Designing a minibinder against a Mucilaginibacter methyltransferase

The target is methyltransferase type 12 from Mucilaginibacter: MNSLIDSASIFRYHRDMIVLHGSQDSKALGWLDKKSQSVRFEALSTVADLRGCSMLDAGCGYGDLFGYLDQNFTDISYWGMEQIPELLEEAELRYGHNPRVTFLPGNFMYSKLPICGYTIACGSLSYHSADPDFVFKAIARLYENCKLGLGFNLLRSIPVNELIVAYNPQVILSYCRTLSAKCIMLDDYVEDDFTVFMYH

The starting design is a minibinder of 75 residues: NKERARELKEQLYDLFDEIMELIFDEKNYDEAKEVVAEFKEKYKELSSVADVSKDARMMAVVEMVDQLKEELDKQ

Computed backbone of the complex, before any changes:
Amino acid sequence: MNSLIDSASIFRYHRDMIVLHGSQDSKALGWLDKKSQSVRFEALSTVADLRGCSMLDAGCGYGDLFGYLDQNFTDISYWGMEQIPELLEEAELRYGHNPRVTFLPGNFMYSKLPICGYTIACGSLSYHSADPDFVFKAIARLYENCKLGLGFNLLRSIPVNELIVAYNPQVILSYCRTLSAKCIMLDDYVEDDFTVFMYH
Amino acid sequence: NKERARELKEQLYDLFDEIMELIFDEKNYDEAKEVVAEFKEKYKELSSVADVSKDARMMAVVEMVDQLKEELDKQ
Repeated sequence: MNSLIDSASIFRYHRDMIVLHGSQDSKALGWLDKKSQSVRFEALSTVADLRGCSMLDAGCGYGDLFGYLDQNFTDISYWGMEQIPELLEEAELRYGHNPRVTFLPGNFMYSKLPICGYTIACGSLSYHSADPDFVFKAIARLYENCKLGLGFNLLRSIPVNELIVAYNPQVILSYCRTLSAKCIMLDDYVEDDFTVFMYH
Repeated sequence: NKERARELKEQLYDLFDEIMELIFDEKNYDEAKEVVAEFKEKYKELSSVADVSKDARMMAVVEMVDQLKEELDKQ
């Protein structure tokens, strides 16, 4: 039942933000502006040389990670999974005509995941969950379902908020090292965010 | 026809909103199961008159209802 409560909270948040900002504005995804989003995309893009690779964008929102990566890497085969109907609809409008892009409805914790070389989760693991172990379960699932590596970011500080949560980077990194012999952390691109890469 | 399909989609979105309210606001899981069943019957009707496989919004709603049904069946 915790997964039902979590999904409803995320759904209502994004519906409210769409009412306030419109369905096409990055603020409907919870970003302050495009600069904040692109700094996080840049950090995540250092996961690997993605040229010619397949990747899963777990919780893809509008799919703008693809738009960013496509400028820097040729021939990415991109799969974006998004559970929020309005966000997935917009992602299809933005990028769905691209033959290298596939969007899938679903929740990356429960839906069948495409098998890709890399998985990236940008902003999609920071939602508050009634399950206190949600982030660890998500990391393990996403890491186990990719062939080469996982990249994700989390918040290390936030204003008080019932929807999103911050994590201690060292606690997260220590956990990741129980799963992967090769882990890298980036924590110097913005004050409130950190990124972890985990390789097979 | 297009008009019937649009009508059925709106009814499905209304049922989806009702399912979400019953589960998360009211915690009335028995009634939620009934509305899920109504959703699925209405979706079969929509499928008989339209191909919605490329309607990203409807397909995301259908996937979420399927996942909610699985969780409700554990109750």

All structures and binding effects here are model predictions, not experimental findings.

The site has two main parts. One is the helix near the target's N-terminus, which presents nonpolar L4, A8 and F11 alongside positively charged R12 and R15. The other is a helical stretch carrying P85, E86, L88, E89 and E92, with Q83, P105, Y110 and S111 nearby.

In the starting design, binder helix 1 covers the first part. Its F16, M20, I23 and F24 lie against the nonpolar residues, while binder D17 and D25 form salt bridges with target R15 and R12, respectively. Binder helix 3 spans both parts: its R57, A60 and V61 gather around target P85, and its L68 and E71 reach target L4. Each variant is made from the best design so far, called the baseline, and compared with it.

1. The change A60I is predicted to underperform the baseline by a wide margin. Binder A60, in helix 3, rests its methyl group on the ring of target P85. With isoleucine there, the model finds no reliable way to seat the binder. The likely reason is space: where a helix lies this close to its partner, a larger, branched side chain can hold the two surfaces apart. Alanine stays.

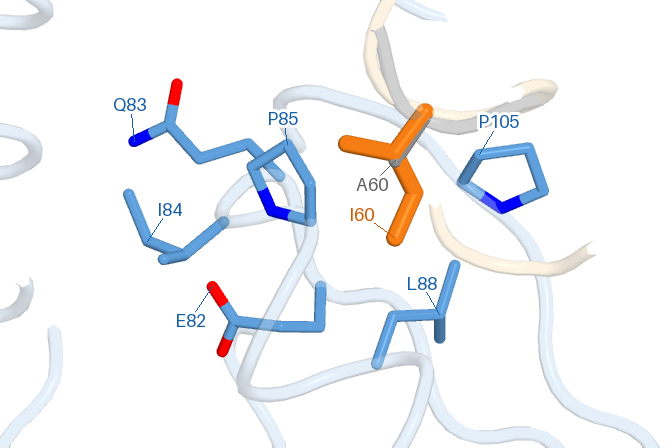
A60I is shown with the variant laid onto the earlier design's pose, the old side chain in gray, the new one in orange, and target residues including Q83, P85, L88 and P105 in blue. Only one of the repeated predictions is pictured each time, with dashes for its possible hydrogen bonds; the discussion ignores those that don't recur across predictions.

2. Variant M59V behaves in the model as a severely compromised binder. Binder M59, in helix 3, only grazes target P105, yet the valine variant cannot be placed on the target with confidence. So small a contact does not explain so large an effect. Valine branches close to the backbone and suits helices less well than methionine, so it may disturb this central part of helix 3. The change is dropped.

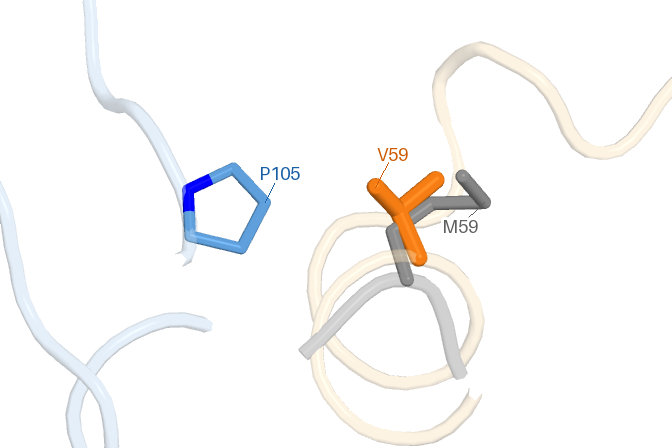
M59V is shown beside target P105.

3. In this model, M20F appears to leave the binder about as good at binding the target as the baseline. Methionine at this helix 1 position lies against target A8 and F11, and phenylalanine covers the same pair, although binder I23 loses touch with target L4. The patch seems to accept an aromatic ring without rewarding it. The baseline keeps M20.

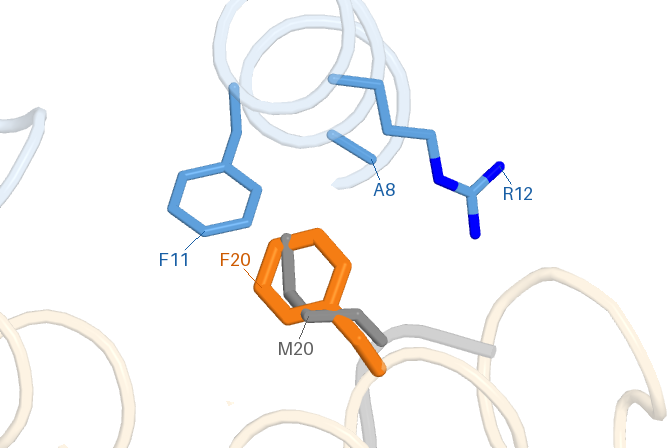
M20F is shown with target A8, F11 and R12.

4. The change Q67H is predicted to outperform the baseline. Binder Q67, in helix 3, merely brushes target G106, N107 and S111. Histidine instead forms a hydrogen bond to target S3 and leans on target Y110. Its ring offers both a flat face and polar nitrogens, which plausibly lets it link the target's N-terminal helix to the neighbouring loop. H67 is carried forward into the new baseline.

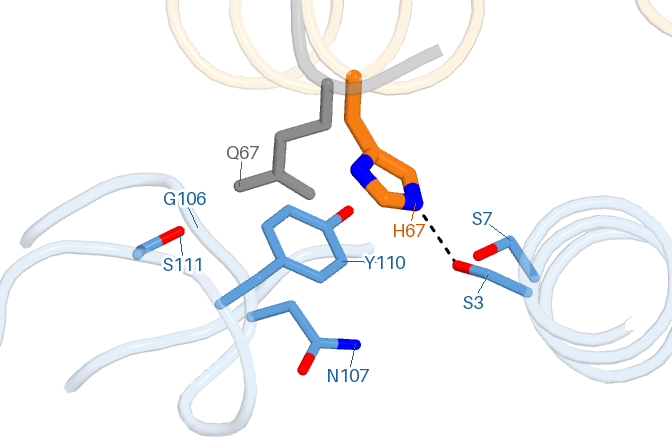
Q67H is shown among target S3, S7, G106, N107, Y110 and S111.

5. Variant E71H is modelled as a far poorer binder than the baseline. Binder E71, late in helix 3, sits against target S3 and L4, whereas histidine keeps only L4. Binder H67 also loses its hydrogen bond to target S3, and binder I23 its contact with target L4. These losses may not be the whole cause. A negative charge is generally favorable near the start of a helix, where target S3 and L4 lie, and histidine gives up that charge. E71 stays.

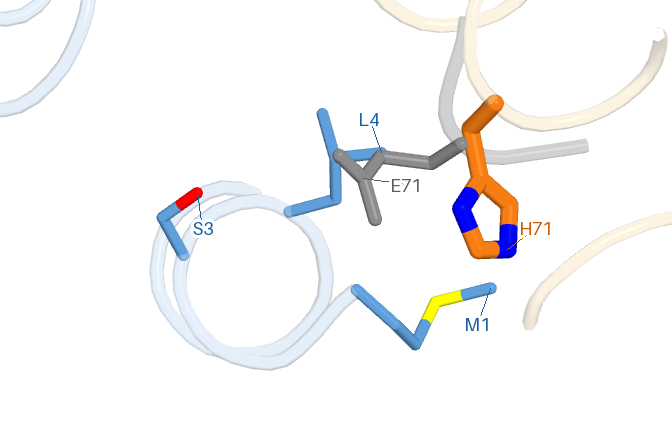
E71H is shown with target M1, S3 and L4.

6. In this model, R57K together with V61L appears to leave the binder worse at binding the target. Both positions are in helix 3. Binder R57 lies along target P85 and E89 and forms a salt bridge with target E86; lysine touches the same residues but makes no bridge. Leucine at binder position 61 meets target P85 as valine does, while binder E63 slips off target P105. The lost salt bridge is a reasonable suspect, but so is the added bulk beside the target's proline, and this variant cannot separate them. Neither change is kept.

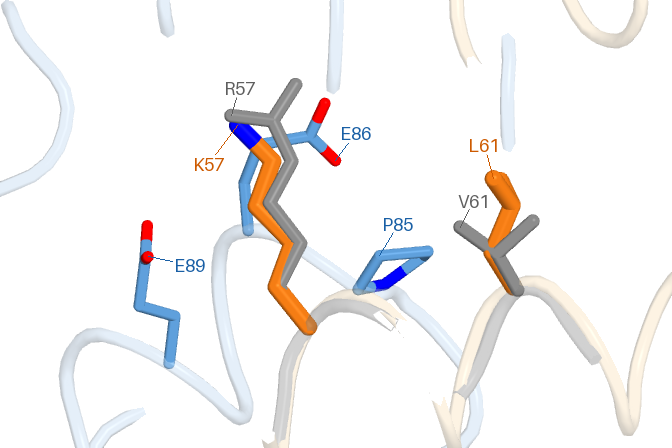
R57K and V61L are shown with target P85, E86 and E89.

7. The change Q11E is predicted to roughly match the baseline. Binder position 11, in helix 1, makes no lasting contact with the target as either glutamine or glutamate. The added negative charge apparently has no partner across the interface, and the baseline is unchanged.

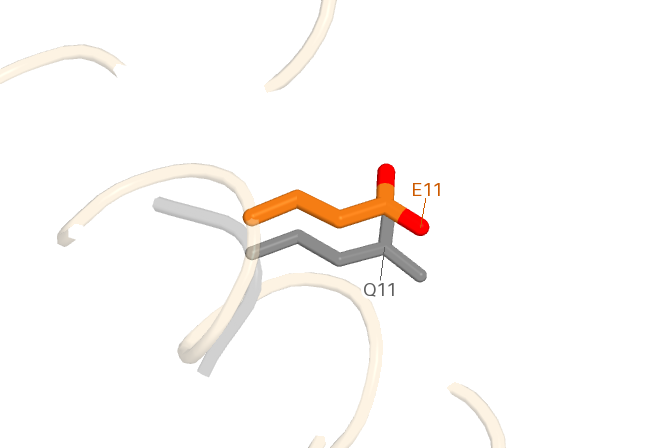
Q11E is shown on the binder, with no target residue close enough to draw.

8. Variant M20V behaves in the model as a binder about equivalent to the baseline. Valine preserves the helix 1 contacts with target A8 and F11 and also touches target R12. Methionine, phenylalanine and valine thus fare alike at binder position 20, which suggests that this surface accepts nonpolar side chains of quite different shapes. M20 remains.

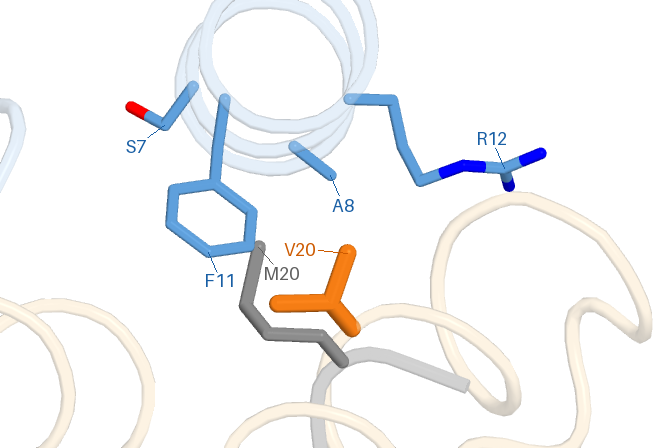
M20V is shown with target S7, A8, F11 and R12.

9. In this model, L72V appears to weaken binding relative to the baseline. Binder L72, near the end of helix 3, just reaches target L4, and the shorter valine has no persistent contact. Elsewhere, binder M64 gains a contact with target S7 and binder M20 loses one with target A8. Leucine's length may help settle this end of the helix against the target or the binder's own core, though the contacts give only weak evidence. Leucine is retained.

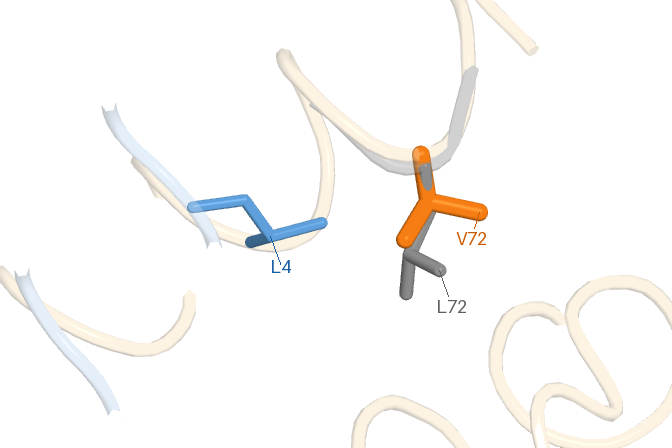
L72V is shown near target L4.

10. The change A60N is predicted to fall far short of the baseline. Alanine's close fit against target P85 gives way to a complex with no dependable arrangement. Polar asparagine and nonpolar isoleucine have the same effect at this helix 3 position, so their shared feature, greater size, is the probable cause. A60 stays.

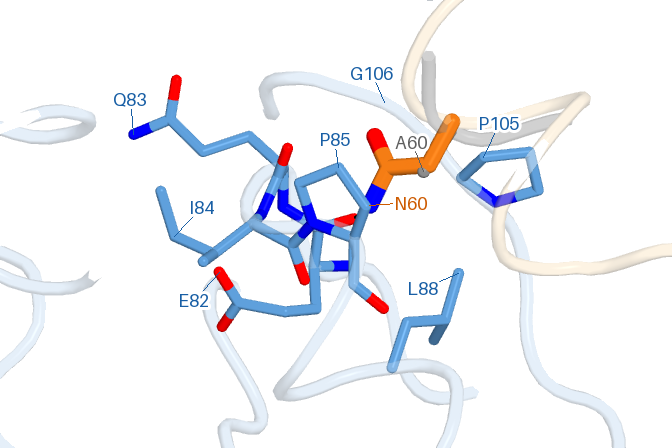
A60N is shown among target residues including Q83, I84, P85, L88 and P105.

11. The variant combining F24A and H67Q is modelled as roughly equivalent to the baseline. In helix 1, binder F24 covers target A8, S9 and R12, while alanine reaches only A8. In helix 3, the restored glutamine keeps the contact with target Y110 and hydrogen bonds to target S7 in place of S3. Binder F16, I23 and L72 gain contacts with target P85, A8 and L4, respectively. A small resettling of the binder may offset the loss of both rings, but the effect of F24A alone is unknown. The baseline keeps F24 and H67.

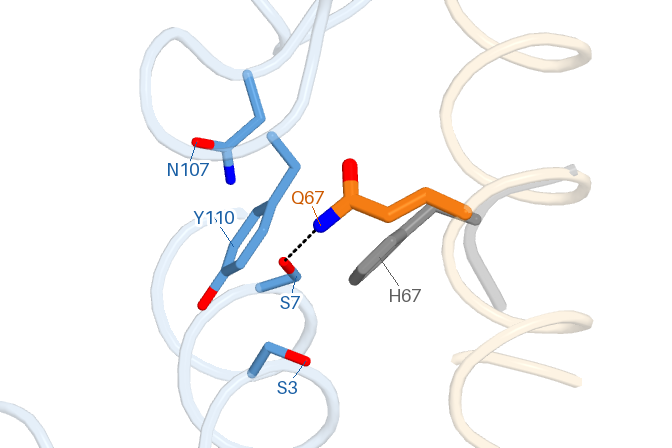
H67Q is shown with target S3, S7, N107 and Y110.

12. In this model, M64K appears to leave binding little better or worse. Binder M64, in helix 3, rests on target Q83. Lysine forms hydrogen bonds to target S7, Q83 and Y110, while the bond between binder H67 and target S3 disappears. New hydrogen bonds need not bring a net gain: a charged group must shed water to make them, and that cost, perhaps with the lost bond, may cancel the benefit. Methionine remains.

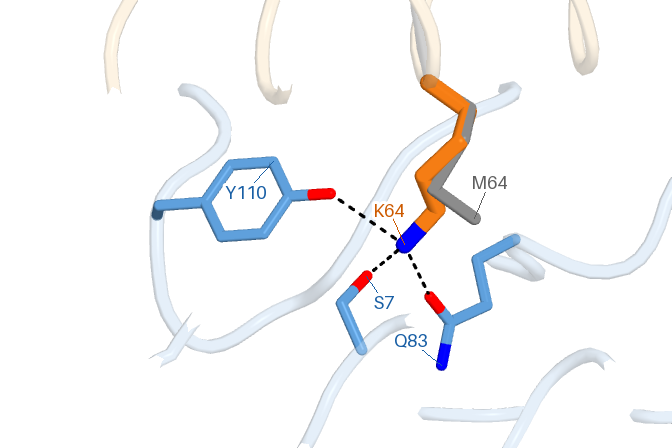
M64K is shown with target S7, Q83 and Y110.

13. The pair F16H and H67F is predicted to underperform the baseline severely. Histidine at binder position 16, in helix 1, still meets target F11, but it sets a smaller, more polar ring against that nonpolar side chain. Phenylalanine at binder position 67 touches target S3 and Y110 but cannot make histidine's hydrogen bond, and binder E71 now bonds to S3. Each change could be a mismatch in polarity, and the loss cannot be assigned to either alone. Both are dropped.

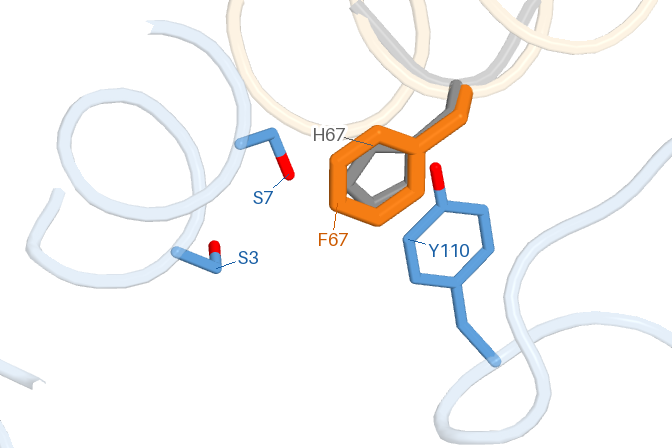
H67F is shown with target S3, S7 and Y110.

14. The variant carrying V65I and L68V behaves in the model as an improved binder. Both changes lie in helix 3. Binder position 65 has no stable target contact before or after, and position 68 touches target L4 as either leucine or valine. The gains appear elsewhere, as binder M64 meets target S7 and binder E71 hydrogen bonds to the backbone of target M1. Adding bulk at one position and removing it a turn later may let the helix sit more closely on the target's N-terminal segment. Neither change is tested alone, and both enter the baseline.

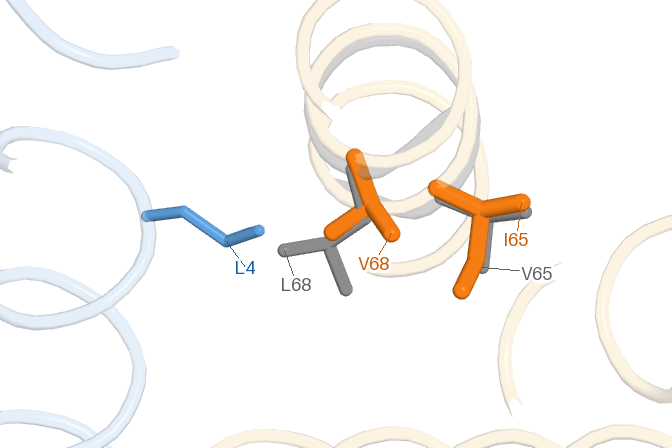
V65I and L68V are shown with target L4.

15. In this model, E21P together with E71G appears to leave the binder worse at binding the target. Binder E21, in helix 1, has a glancing contact with target R12 that proline lacks. Glycine at binder position 71 loses the hydrogen bond to the backbone of target M1 and hardly reaches target L4. As with E71H, the result is consistent with a preference for glutamate here, but proline and glycine both tend to destabilize helices, so either change could contribute. Neither is kept.

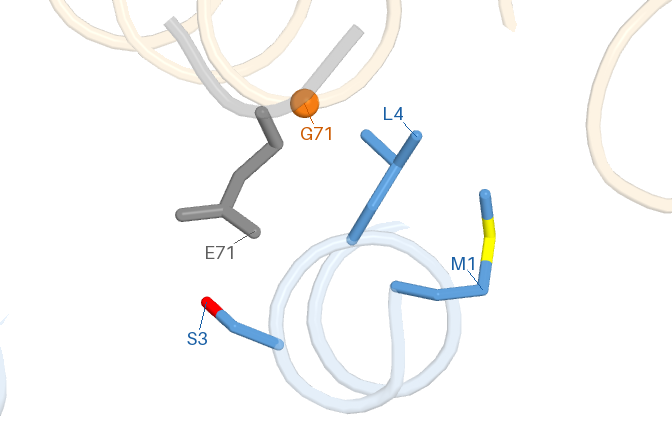
E71G is shown with target M1, S3 and L4.

16. The change E26P is predicted to outperform the baseline. Binder position 26, at the start of helix 2, holds no sustained contact with the target as either residue, but the interface shifts. Binder E21 takes over the salt bridge to target R12 from binder D25, and binder F16 and I23 gain contacts with target P85 and A8, respectively. Binder M20 leaves target A8, and binder E71 loses its bond to target M1. Proline is well tolerated at the start of a helix, and it may act indirectly by stiffening the turn and adjusting how helix 1 lies. P26 is carried forward.

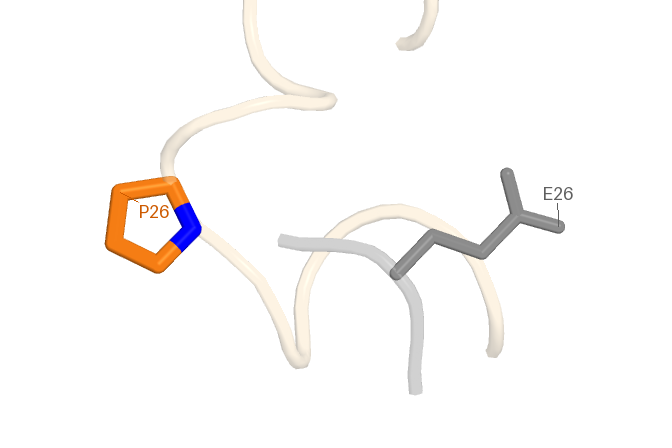
E26P is shown with the old binder laid onto the new pose and no target residue close enough to draw.

The best design overall carries E26P, V65I, Q67H and L68V. It is predicted to bind far better than the starting design, and its interface is modelled with confidence.

Its sequence is: NKERARELKEQLYDLFDEIMELIFDPKNYDEAKEVVAEFKEKYKELSSVADVSKDARMMAVVEMIDHVKEELDKQ

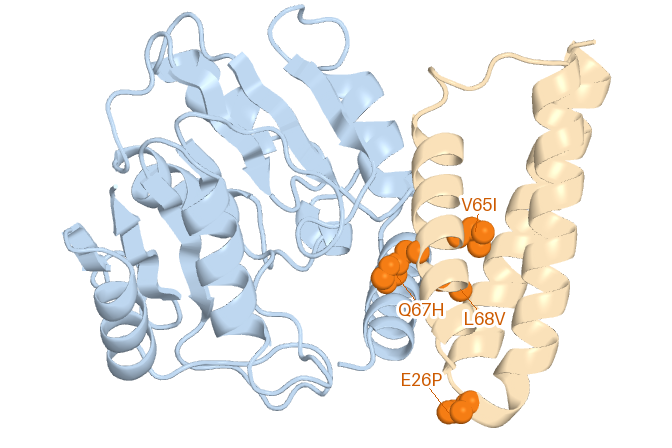
The whole final complex is shown with the target in pale blue, the binder in pale orange, and the side chains that differ from the start as orange spheres.

Around target P85, the predictions favor a closely seated helix 3. Binder position 60 calls for a small side chain, with alanine far ahead of isoleucine or asparagine. Methionine is strongly preferred to valine at binder position 59, beside target P105. Binder R57, which pairs with target E86, and V61 are together preferred to lysine and leucine. Binder A56 and E63 extend this face toward target L88 and S111, though neither is varied.

Along the target's N-terminal helix, the favored design presents a nonpolar strip of F16, M20, I23 and F24, edged by D17 and E21, which pair with target R15 and R12. Binder position 20 accepts several nonpolar shapes. Near the start of that target helix, the predictions favor binder H67, a polar ring between target S3 and Y110, along with binder V68 (accompanied by I65), an acidic E71 and a full-length L72 around target L4. Binder position 64 takes methionine or lysine about equally well.

The predictions argue against adding bulk opposite target P85, shortening binder M59 or L72 to valine, replacing binder E71 with histidine, and making the paired changes F16H with H67F or E21P with E71G. They also favor attention to residues behind the interface, such as a proline at the start of binder helix 2, which appears to help position the side chains that meet the target.